An aspartate in a loop, with a proline close on either side, was the landmark of our site on an archaeal D,D-heptose 1,7-bisphosphate phosphatase.

Here was the target sequence: MTEGRAAVLVDRDDTLCPDVPHNGDPAKMHVFPYVPEAVRRLNDAGFLVLVVTNQSGIGRGMYTVDDMMAVNAEMERQIAVGGGRIDDVFFCPHRPDEACDCRKPKVGMGLQAIRKYGLDVSRCYMVGDKDKDVQFGESLGIKSYQVSGTFTFADAVDEILRDFRNGN

And here was the starting minibinder, 69 residues long: QNYTPAERRQQIRLLHIMLEARAYYRRERAAYRARGEDLALDDDGDVNDEDEENDDAQIRQFIRTLQRQ

Computed backbone of the complex, before any changes:
Amino acid sequence: MTEGRAAVLVDRDDTLCPDVPHNGDPAKMHVFPYVPEAVRRLNDAGFLVLVVTNQSGIGRGMYTVDDMMAVNAEMERQIAVGGGRIDDVFFCPHRPDEACDCRKPKVGMGLQAIRKYGLDVSRCYMVGDKDKDVQFGESLGIKSYQVSGTFTFADAVDEILRDFRNGN
Amino acid sequence: QNYTPAERRQQIRLLHIMLEARAYYRRERAAYRARGEDLALDDDGDVNDEDEENDDAQIRQFIRTLQRQ
């Protein structure tokens, strides 16, 4: 019987890479220089690393799901250069004014991840740059870290690894 | 973070890209407010512009710190 898995749920834009408005072009994807190693450190500690991202440009007709997949593949390629692995990407394609269950801070993408991977929420963390990412994590019962230009994804990873070692 | 000079230059460039995107979204939100419309049309939703501008000032200060290294 497999115990519930540990995961870090992570926003993409302004967390792993700069936000490029409505980006459907992989040539504009550039992860922050600290991201690949920070992801690898999570992988090495046994965490699944799962992206949860609002992508309303799809519902607004600005780029397609295939365009987003190409951008995410380029992100994953850049992360892999530093030895890191993204294990899956969950996205909400809806316009903000559409009814849905998945656009953060609603928890649909998180519930999907929990179900798909058999996650133990007590061994999970959320990292994102906006208040809605923290609210998303809190609604799921997951410890959350809010990043900024001065508290980076790598800093959040340091805190997660410390917290996890100390008794999570 | 111990950046090489090349990594520091790239981080600075990426922070500028982030600032440009946030300024773009602030302009969009201002246009919607001027028409009396809902502000939830970007992926970030309920962003307070004044708080975001204060955060951007801190990011610009951090860029200056990186430039001095």
């Amino acid at each position: 019987m497999t115990e519930g898995r540990a995961a870090v749920l992570v926003d993409r834009d302004d967390t792993l890479c700069p936000d490029v408005p409505h980006n459907g072009d992989p040539a504009k994807m550039h992860v922050f220089p600290y991201v690949p190693e920070a992801v690898r450190r999570l992988n090495d500690a046994g965490f699944l690393v799962l992206v949860v991202t609002n992508q309303s440009g799809i519902g607004r007709g600005m780029y397609t799901v295939d365009d987003m997949m190409a951008v995410n593949a380029e992100m994953e390629r850049q992360i892999a250069v530093g030895g890191g692995r993204i294990d899956d990407v969950f996205f909400c394609p809806h316009r903000p004014d559409e009814a849905c269950d998945c656009r953060k801070p609603k928890v649909g993408m998180g519930l999907q991840a929990i179900r798909k991977y058999g996650l133990d929420v007590s061994r999970c963390y959320m990292v994102g740059d906006k208040d809605k990412d923290v609210q998303f994590g809190e609604s799921l019962g997951i410890k959350s870290y809010q990043v900024s230009g001065t508290f980076t994804f790598a800093d959040a990873v340091d805190e997660i690894l410390r917290d996890f070692r100390n008794g999570n | 973070q111990n950046y090489t000079p090349a990594e520091r230059r790239q981080q600075i460039r990426l922070l500028h890209i982030m600032l440009e995107a946030r300024a773009y979204y602030r302009r969009e939100r201002a246009a919607y407010r001027a028409r009396g419309e809902d502000l939830a049309l970007d992926d970030d939703g309920d962003v307070n512009d004044e708080d975001e501008e204060n955060d951007d000032a801190q990011i610009r200060q951090f860029i200056r710190t990186l430039q001095r290294q």

Every structure and binding effect I describe was computed rather than measured, and could be mistaken. Substitutions always refer to the binder.

The first mutant, p.Ala21Gly in helix 1, was predicted to bind the target far better. The starting design had no reliable placement, whereas this one settled with Gly21 just grazing the target's Asp19, our landmark, and Pro21. Glycine usually costs a helix some stability, so I infer that even a methyl group obstructed the approach to this loop. This became the best design so far.

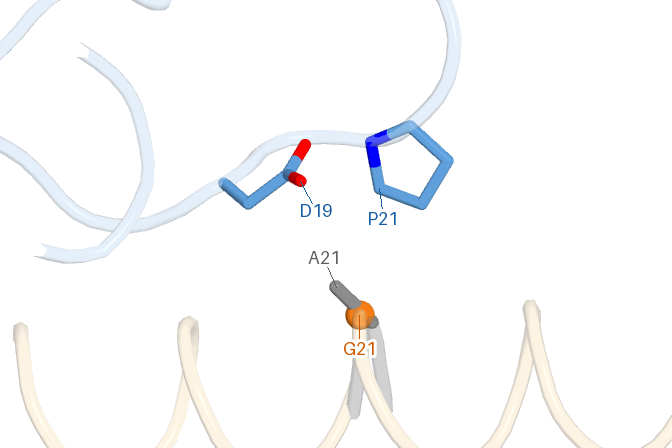
Here is p.Ala21Gly beside target Asp19 and Pro21, with the old side chain gray, the new residue orange and the target's residues blue. Here and below, any dashes link polar atoms that lie close in one sampled model; the text counts only contacts that most of the models share.

After p.Tyr3Met, p.Arg22Met and p.Tyr24Arg together, the binder showed a large loss in predicted affinity. Previously, Tyr3 in the opening loop had rested on target Tyr34. In helix 1, Arg22 had formed a salt bridge with target Asp14, despite the like charge of target Lys130 nearby, and Tyr24 had lain against target Pro21 and His22. Without that charge and those rings, the mutant could not be placed with confidence, though no single substitution could be blamed.

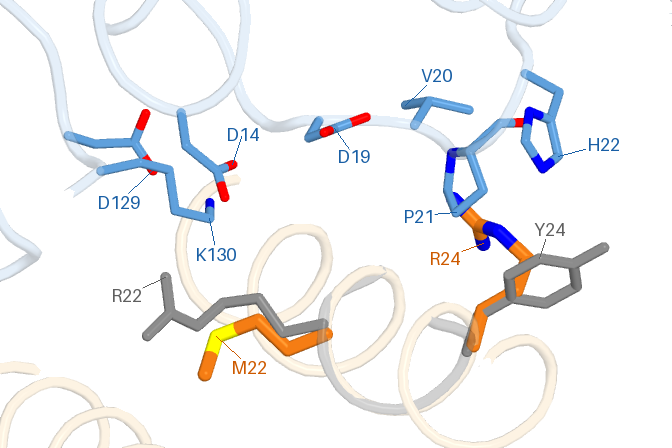
The p.Arg22Met and p.Tyr24Arg substitutions are laid onto the earlier pose, near target Asp14, Pro21, His22 and Lys130.

The modelled grip of the p.Asp42Leu mutant tightened. In the binder's connecting loop, Asp42 had brushed target Pro96, and leucine brushed target Arg60 as well. Elsewhere, binder Asp46 replaced Asp44 in a salt bridge to target Lys132, Gln10 met target Pro33, Arg22 was no longer close to target Lys130, and Glu28 lost its hydrogen bond to target His22. The benefit may have come from this rearrangement, since leucine's own contacts were faint. It was carried forward.

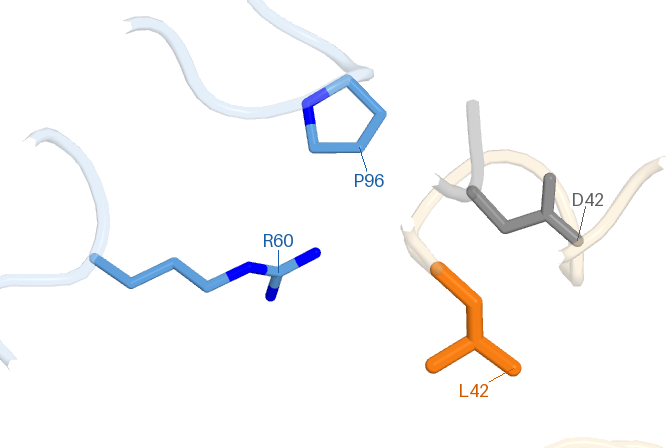
Here is p.Asp42Leu with target Arg60 and Pro96.

The computed outcome of p.Gly21Glu was a greatly destabilized complex. Glutamate pressed against target Asp19 and Pro21, bringing negative charge near both Asp14 and Asp19. The binder also lost Arg22's salt bridge to Asp14 and Tyr25's hydrogen bond to Asp19. Crowding and repulsion probably acted together, and glycine stayed.

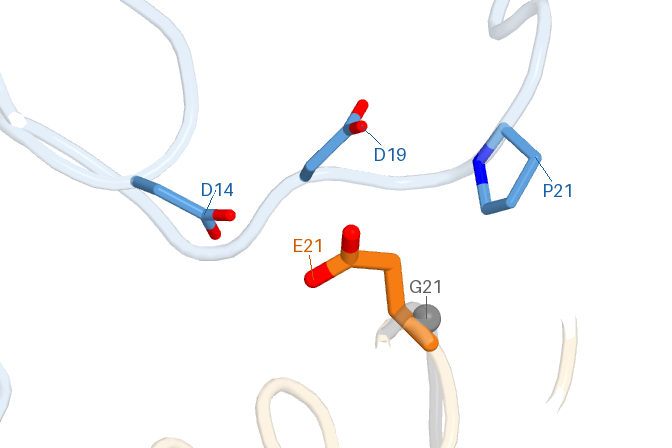
Target Asp14, Asp19 and Pro21 are drawn around p.Gly21Glu.

The p.Asp55Gln mutant was predicted to bind about as well as the best design so far. In helix 2, Asp55 had only skimmed target Ser148 and Gly149, and glutamine found no lasting partner. Packing gained elsewhere may have offset the loss of salt bridges to target Asp14 and Lys132. The substitution was not kept.

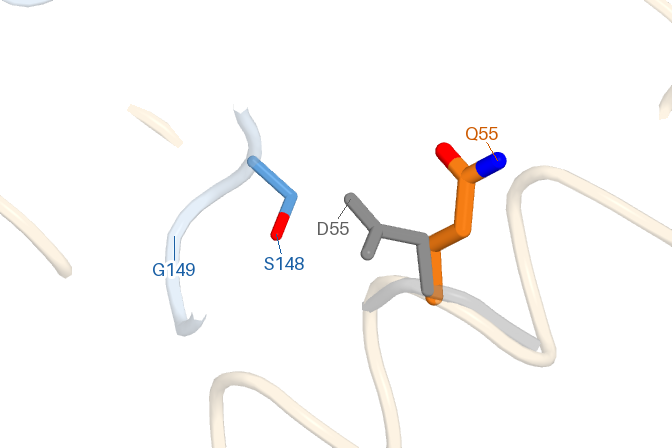
Here is p.Asp55Gln with target Ser148 and Gly149.

After p.Glu7Asp, predicted affinity was on a par with the best design so far. Both acids leaned on target Pro33 from helix 1, so that contact apparently did not need the extra methylene. Glu7 remained.

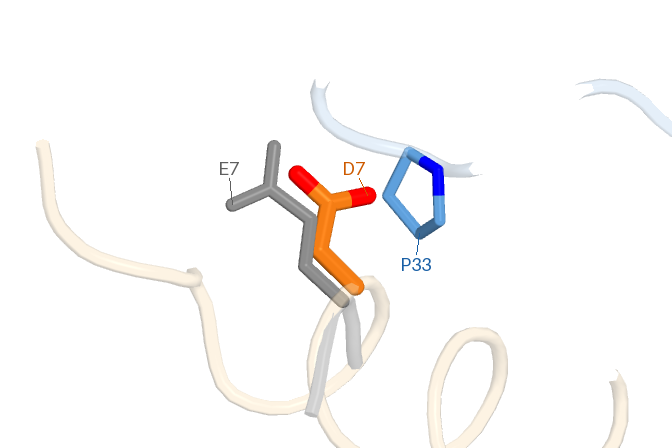
Target Pro33 is shown beside p.Glu7Asp.

The expected grip of the p.Tyr3Ile mutant neither tightened nor loosened. Isoleucine gave up the ring's contact with target Tyr34, while binder Gln11 moved against that residue. Tyr3 stayed, but it looked dispensable, which suggested that the earlier triple mutant had suffered mainly at position 22, position 24 or both.

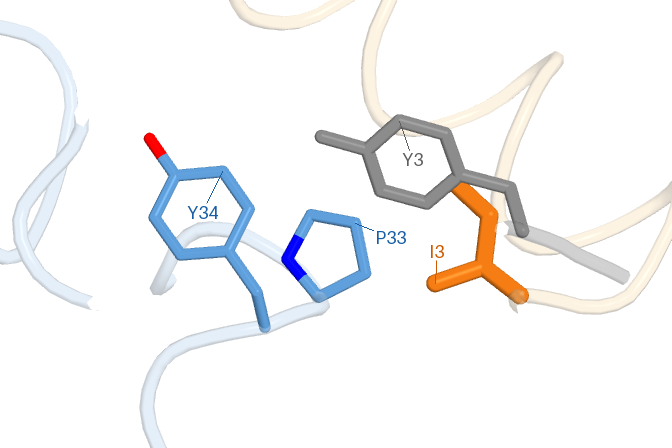
Here is p.Tyr3Ile with target Pro33 and Tyr34.

Together, p.Leu14Trp, p.Leu42Lys and p.Asp55Tyr were predicted to destabilize the complex severely. Leu14 in helix 1 had nestled among target Pro18, His30 and Phe32, while the other two positions had made only glancing contacts. Now no dependable binding arrangement emerged. Tryptophan may have overfilled the leucine's niche, or lysine may have been repelled by target Arg60, but these effects could not be separated. All three were dropped.

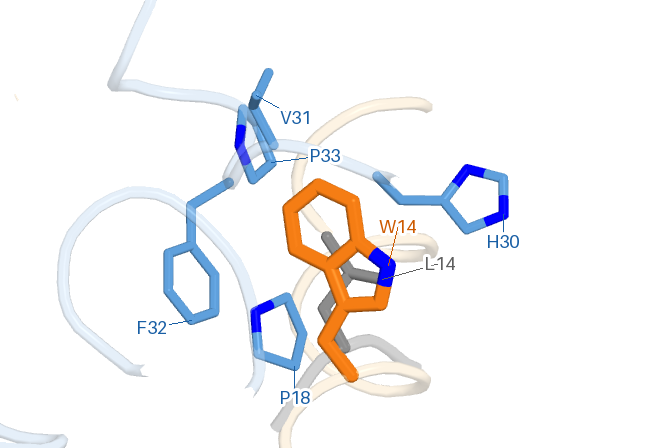
The p.Leu14Trp substitution is laid onto the earlier pose, among target Pro18, His30, Val31, Phe32 and Pro33.

The p.Ile17Val mutant was expected to bind about equally well. Valine, one carbon smaller, preserved this helix 1 position's contact with target Pro18, so either branched hydrophobic residue seemed sufficient. Binder Asp46 lost its salt bridge at no evident cost. Ile17 was retained.

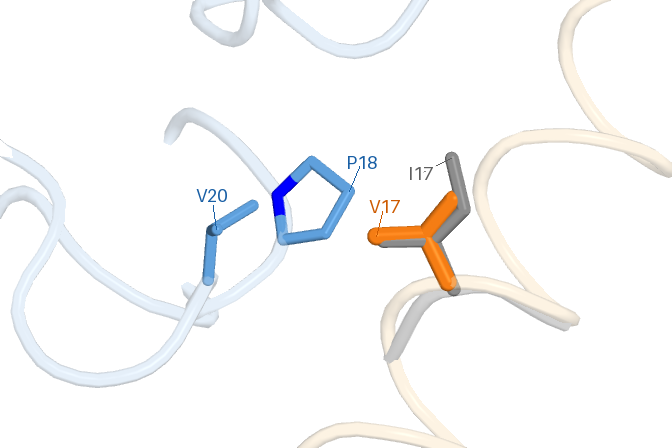
Here is p.Ile17Val with target Pro18 and Val20.

After p.Tyr25Asn, the binder showed a loss in predicted affinity. From helix 1, tyrosine had hydrogen-bonded to target Asp19 and lain across both Asp19 and Pro21. Asparagine scarcely reached either. It can donate hydrogen bonds too, but was probably too short to do so here, and it was set aside.

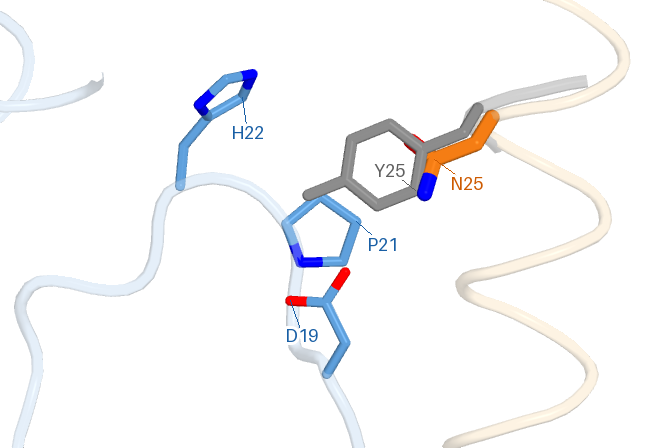
Target Asp19, Pro21 and His22 are drawn with p.Tyr25Asn.

With p.Met18Gln, p.Asp56Asn and p.Phe62Val, the modelled grip tightened. In helix 1, Gln18 kept methionine's contact with target Asp14 and added target Pro18. In helix 2, position 56 had no steady partner before or after, and position 62 exchanged phenylalanine's contact with target Thr150 for a light touch on Gly149.

Around them, binder Asp55 settled against target Ser148 and hydrogen-bonded to the Gly149 backbone, and binder Gln58 met target Thr150. Meanwhile, Tyr3 left target Tyr34 and Gln10 left target Pro33. An amide may have suited the acidic neighbour, or helix 2 may have seated better, but no substitution could take the credit alone. All three entered the best design so far.

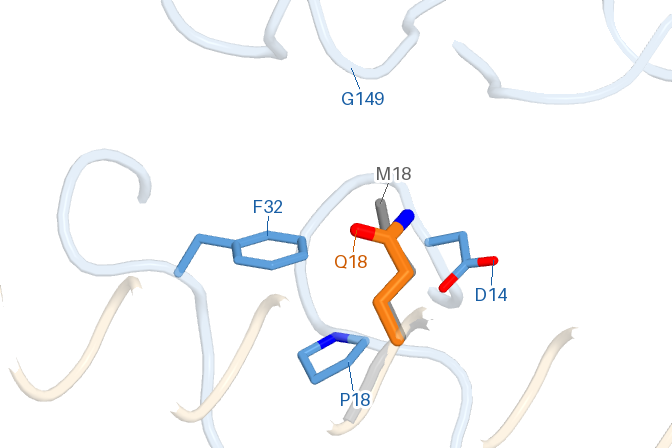
Here is p.Met18Gln with target Asp14, Pro18, Phe32 and Gly149.

The computed outcome of p.Gln11Met was a complex of essentially unchanged stability. Gln11 in helix 1 had touched target Pro33, and methionine spread across Phe32, Pro33 and Tyr34. That looked like a good hydrophobic match, so the contacts did not explain the lack of gain. Glutamine stayed.

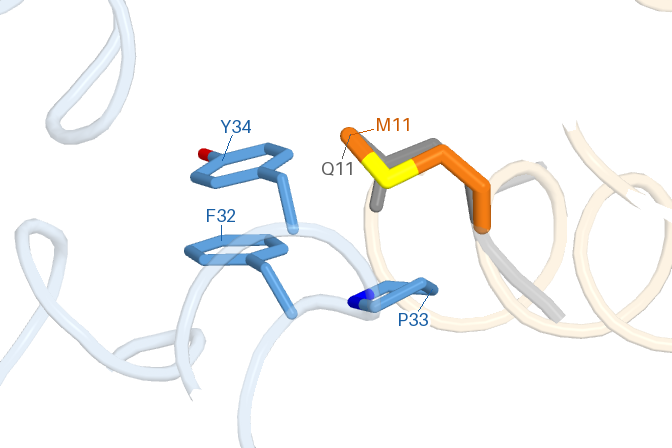
Target Phe32, Pro33 and Tyr34 are shown with p.Gln11Met.

The p.Asp46Tyr mutant was predicted to bind about as well as the best design so far. This loop position lost its salt bridge to target Lys132 and found no replacement, and binder Asp43 lost its backbone hydrogen bond to the same lysine. Those links may have been worth little, as often happens when water competes for polar groups. Asp46 remained.

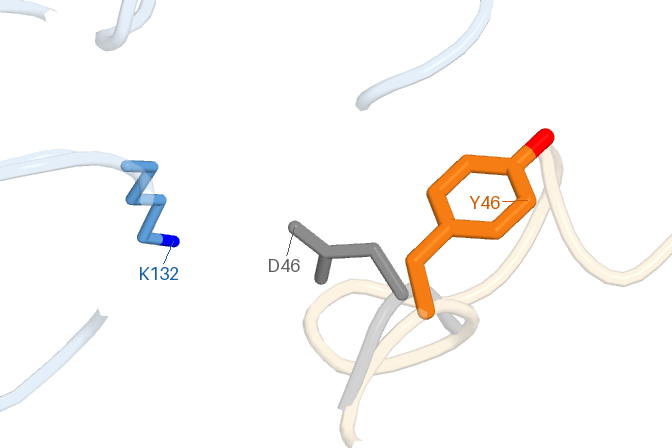
Here is p.Asp46Tyr with target Lys132.

After p.Gly21Gln, p.Leu41Arg and p.Asp55His, predicted affinity fell sharply. In the loop, Arg41 kept leucine's contacts and added a salt bridge to target Asp97, while His55 preserved the contacts of aspartate. Gln21, however, pushed against target Asp19 and Pro21, and among other shifts, binder Tyr24 came away from target His22. Crowding at position 21 was my leading suspect, because it also fitted alanine and glutamate, although this mutant did not isolate it. None was kept.

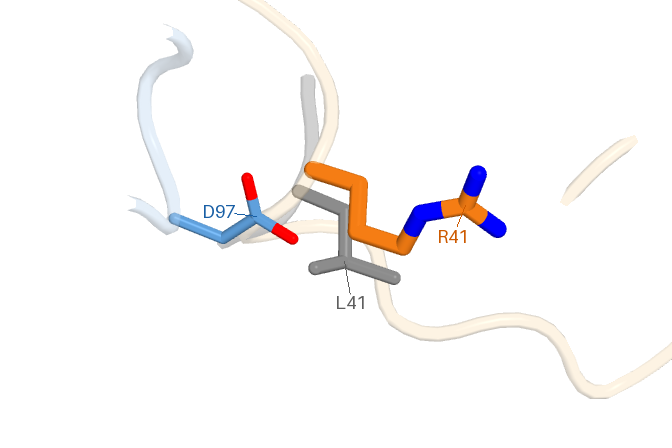
Target Asp97 is drawn beside p.Leu41Arg.

The predicted grip of the p.Leu41Tyr mutant was neither tighter nor looser. Like leucine, tyrosine rested against target Asp97 and kept a backbone hydrogen bond with target Arg60. A main-chain bond can survive many side chains, which may explain the tolerance. Leu41 stayed.

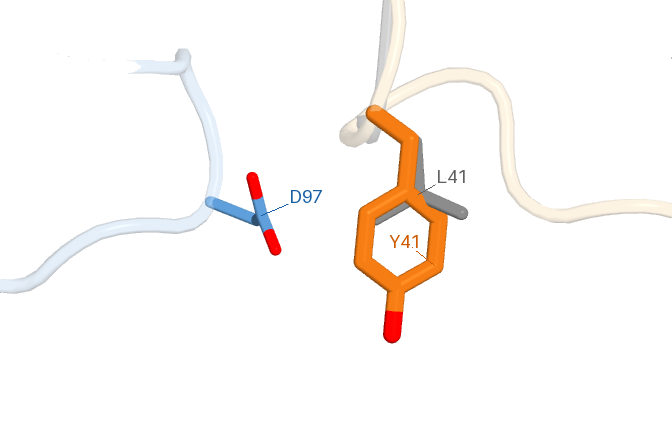
Here is p.Leu41Tyr with target Asp97.

The p.Tyr25Arg substitution left the computed stability of the complex about the same. Arginine replaced tyrosine's hydrogen bond to target Asp19 with a salt bridge and still lay along target Pro21. Elsewhere, Gln10 regained target Pro33, and Asp43 lost a backbone hydrogen bond to target Arg103. Set beside asparagine, this suggested that position 25 needed reach as well as a donor group. Tyrosine was retained.

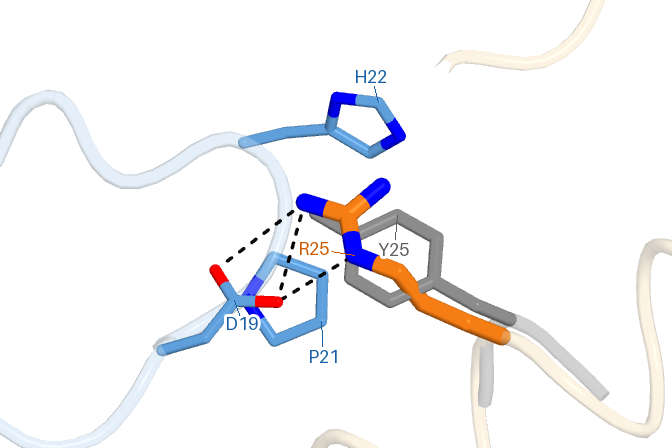
Target Asp19, Pro21 and His22 are shown with p.Tyr25Arg.

The best design overall therefore carried p.Ala21Gly, p.Asp42Leu, p.Met18Gln, p.Asp56Asn and p.Phe62Val. It had a confidently modelled interface and was predicted to bind far better than the start.

This was its sequence: QNYTPAERRQQIRLLHIQLEGRAYYRRERAAYRARGEDLALLDDGDVNDEDEENDNAQIRQVIRTLQRQ

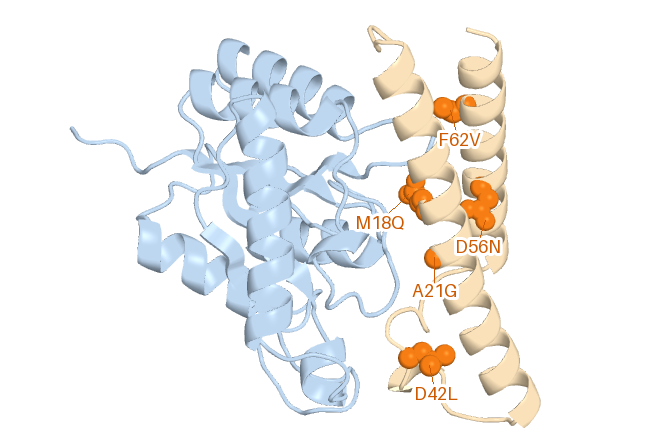
The whole final complex shows the target in pale blue and the binder in pale orange, with side chains that differ from the start as orange spheres.

So what did this target want? Above all, the predictions favored glycine at binder position 21, facing target Asp19 and Pro21, together with a long hydrogen-bond donor, tyrosine or arginine, at 25. They also appeared to favor leucine at 14 in its hydrophobic niche, arginine at 22 opposite target Asp14, and tyrosine at 24 against target Pro21 and His22, though these were only changed in combinations.

Leucine was favored over aspartate at 42, and Gln18, Asn56 and Val62 were favored as a set, with helix 2 lying along target Ser148 to Thr150. Binder Asp43, never varied, formed modelled salt bridges with target Arg60 and Arg103. Positions 3, 7, 11, 17, 41, 46 and 55 each tolerated the single substitution tried. What the predictions argued against was a short side chain at 25, possibly a bulky one at 14, and, most strongly, any of the side chains tried in place of glycine at 21.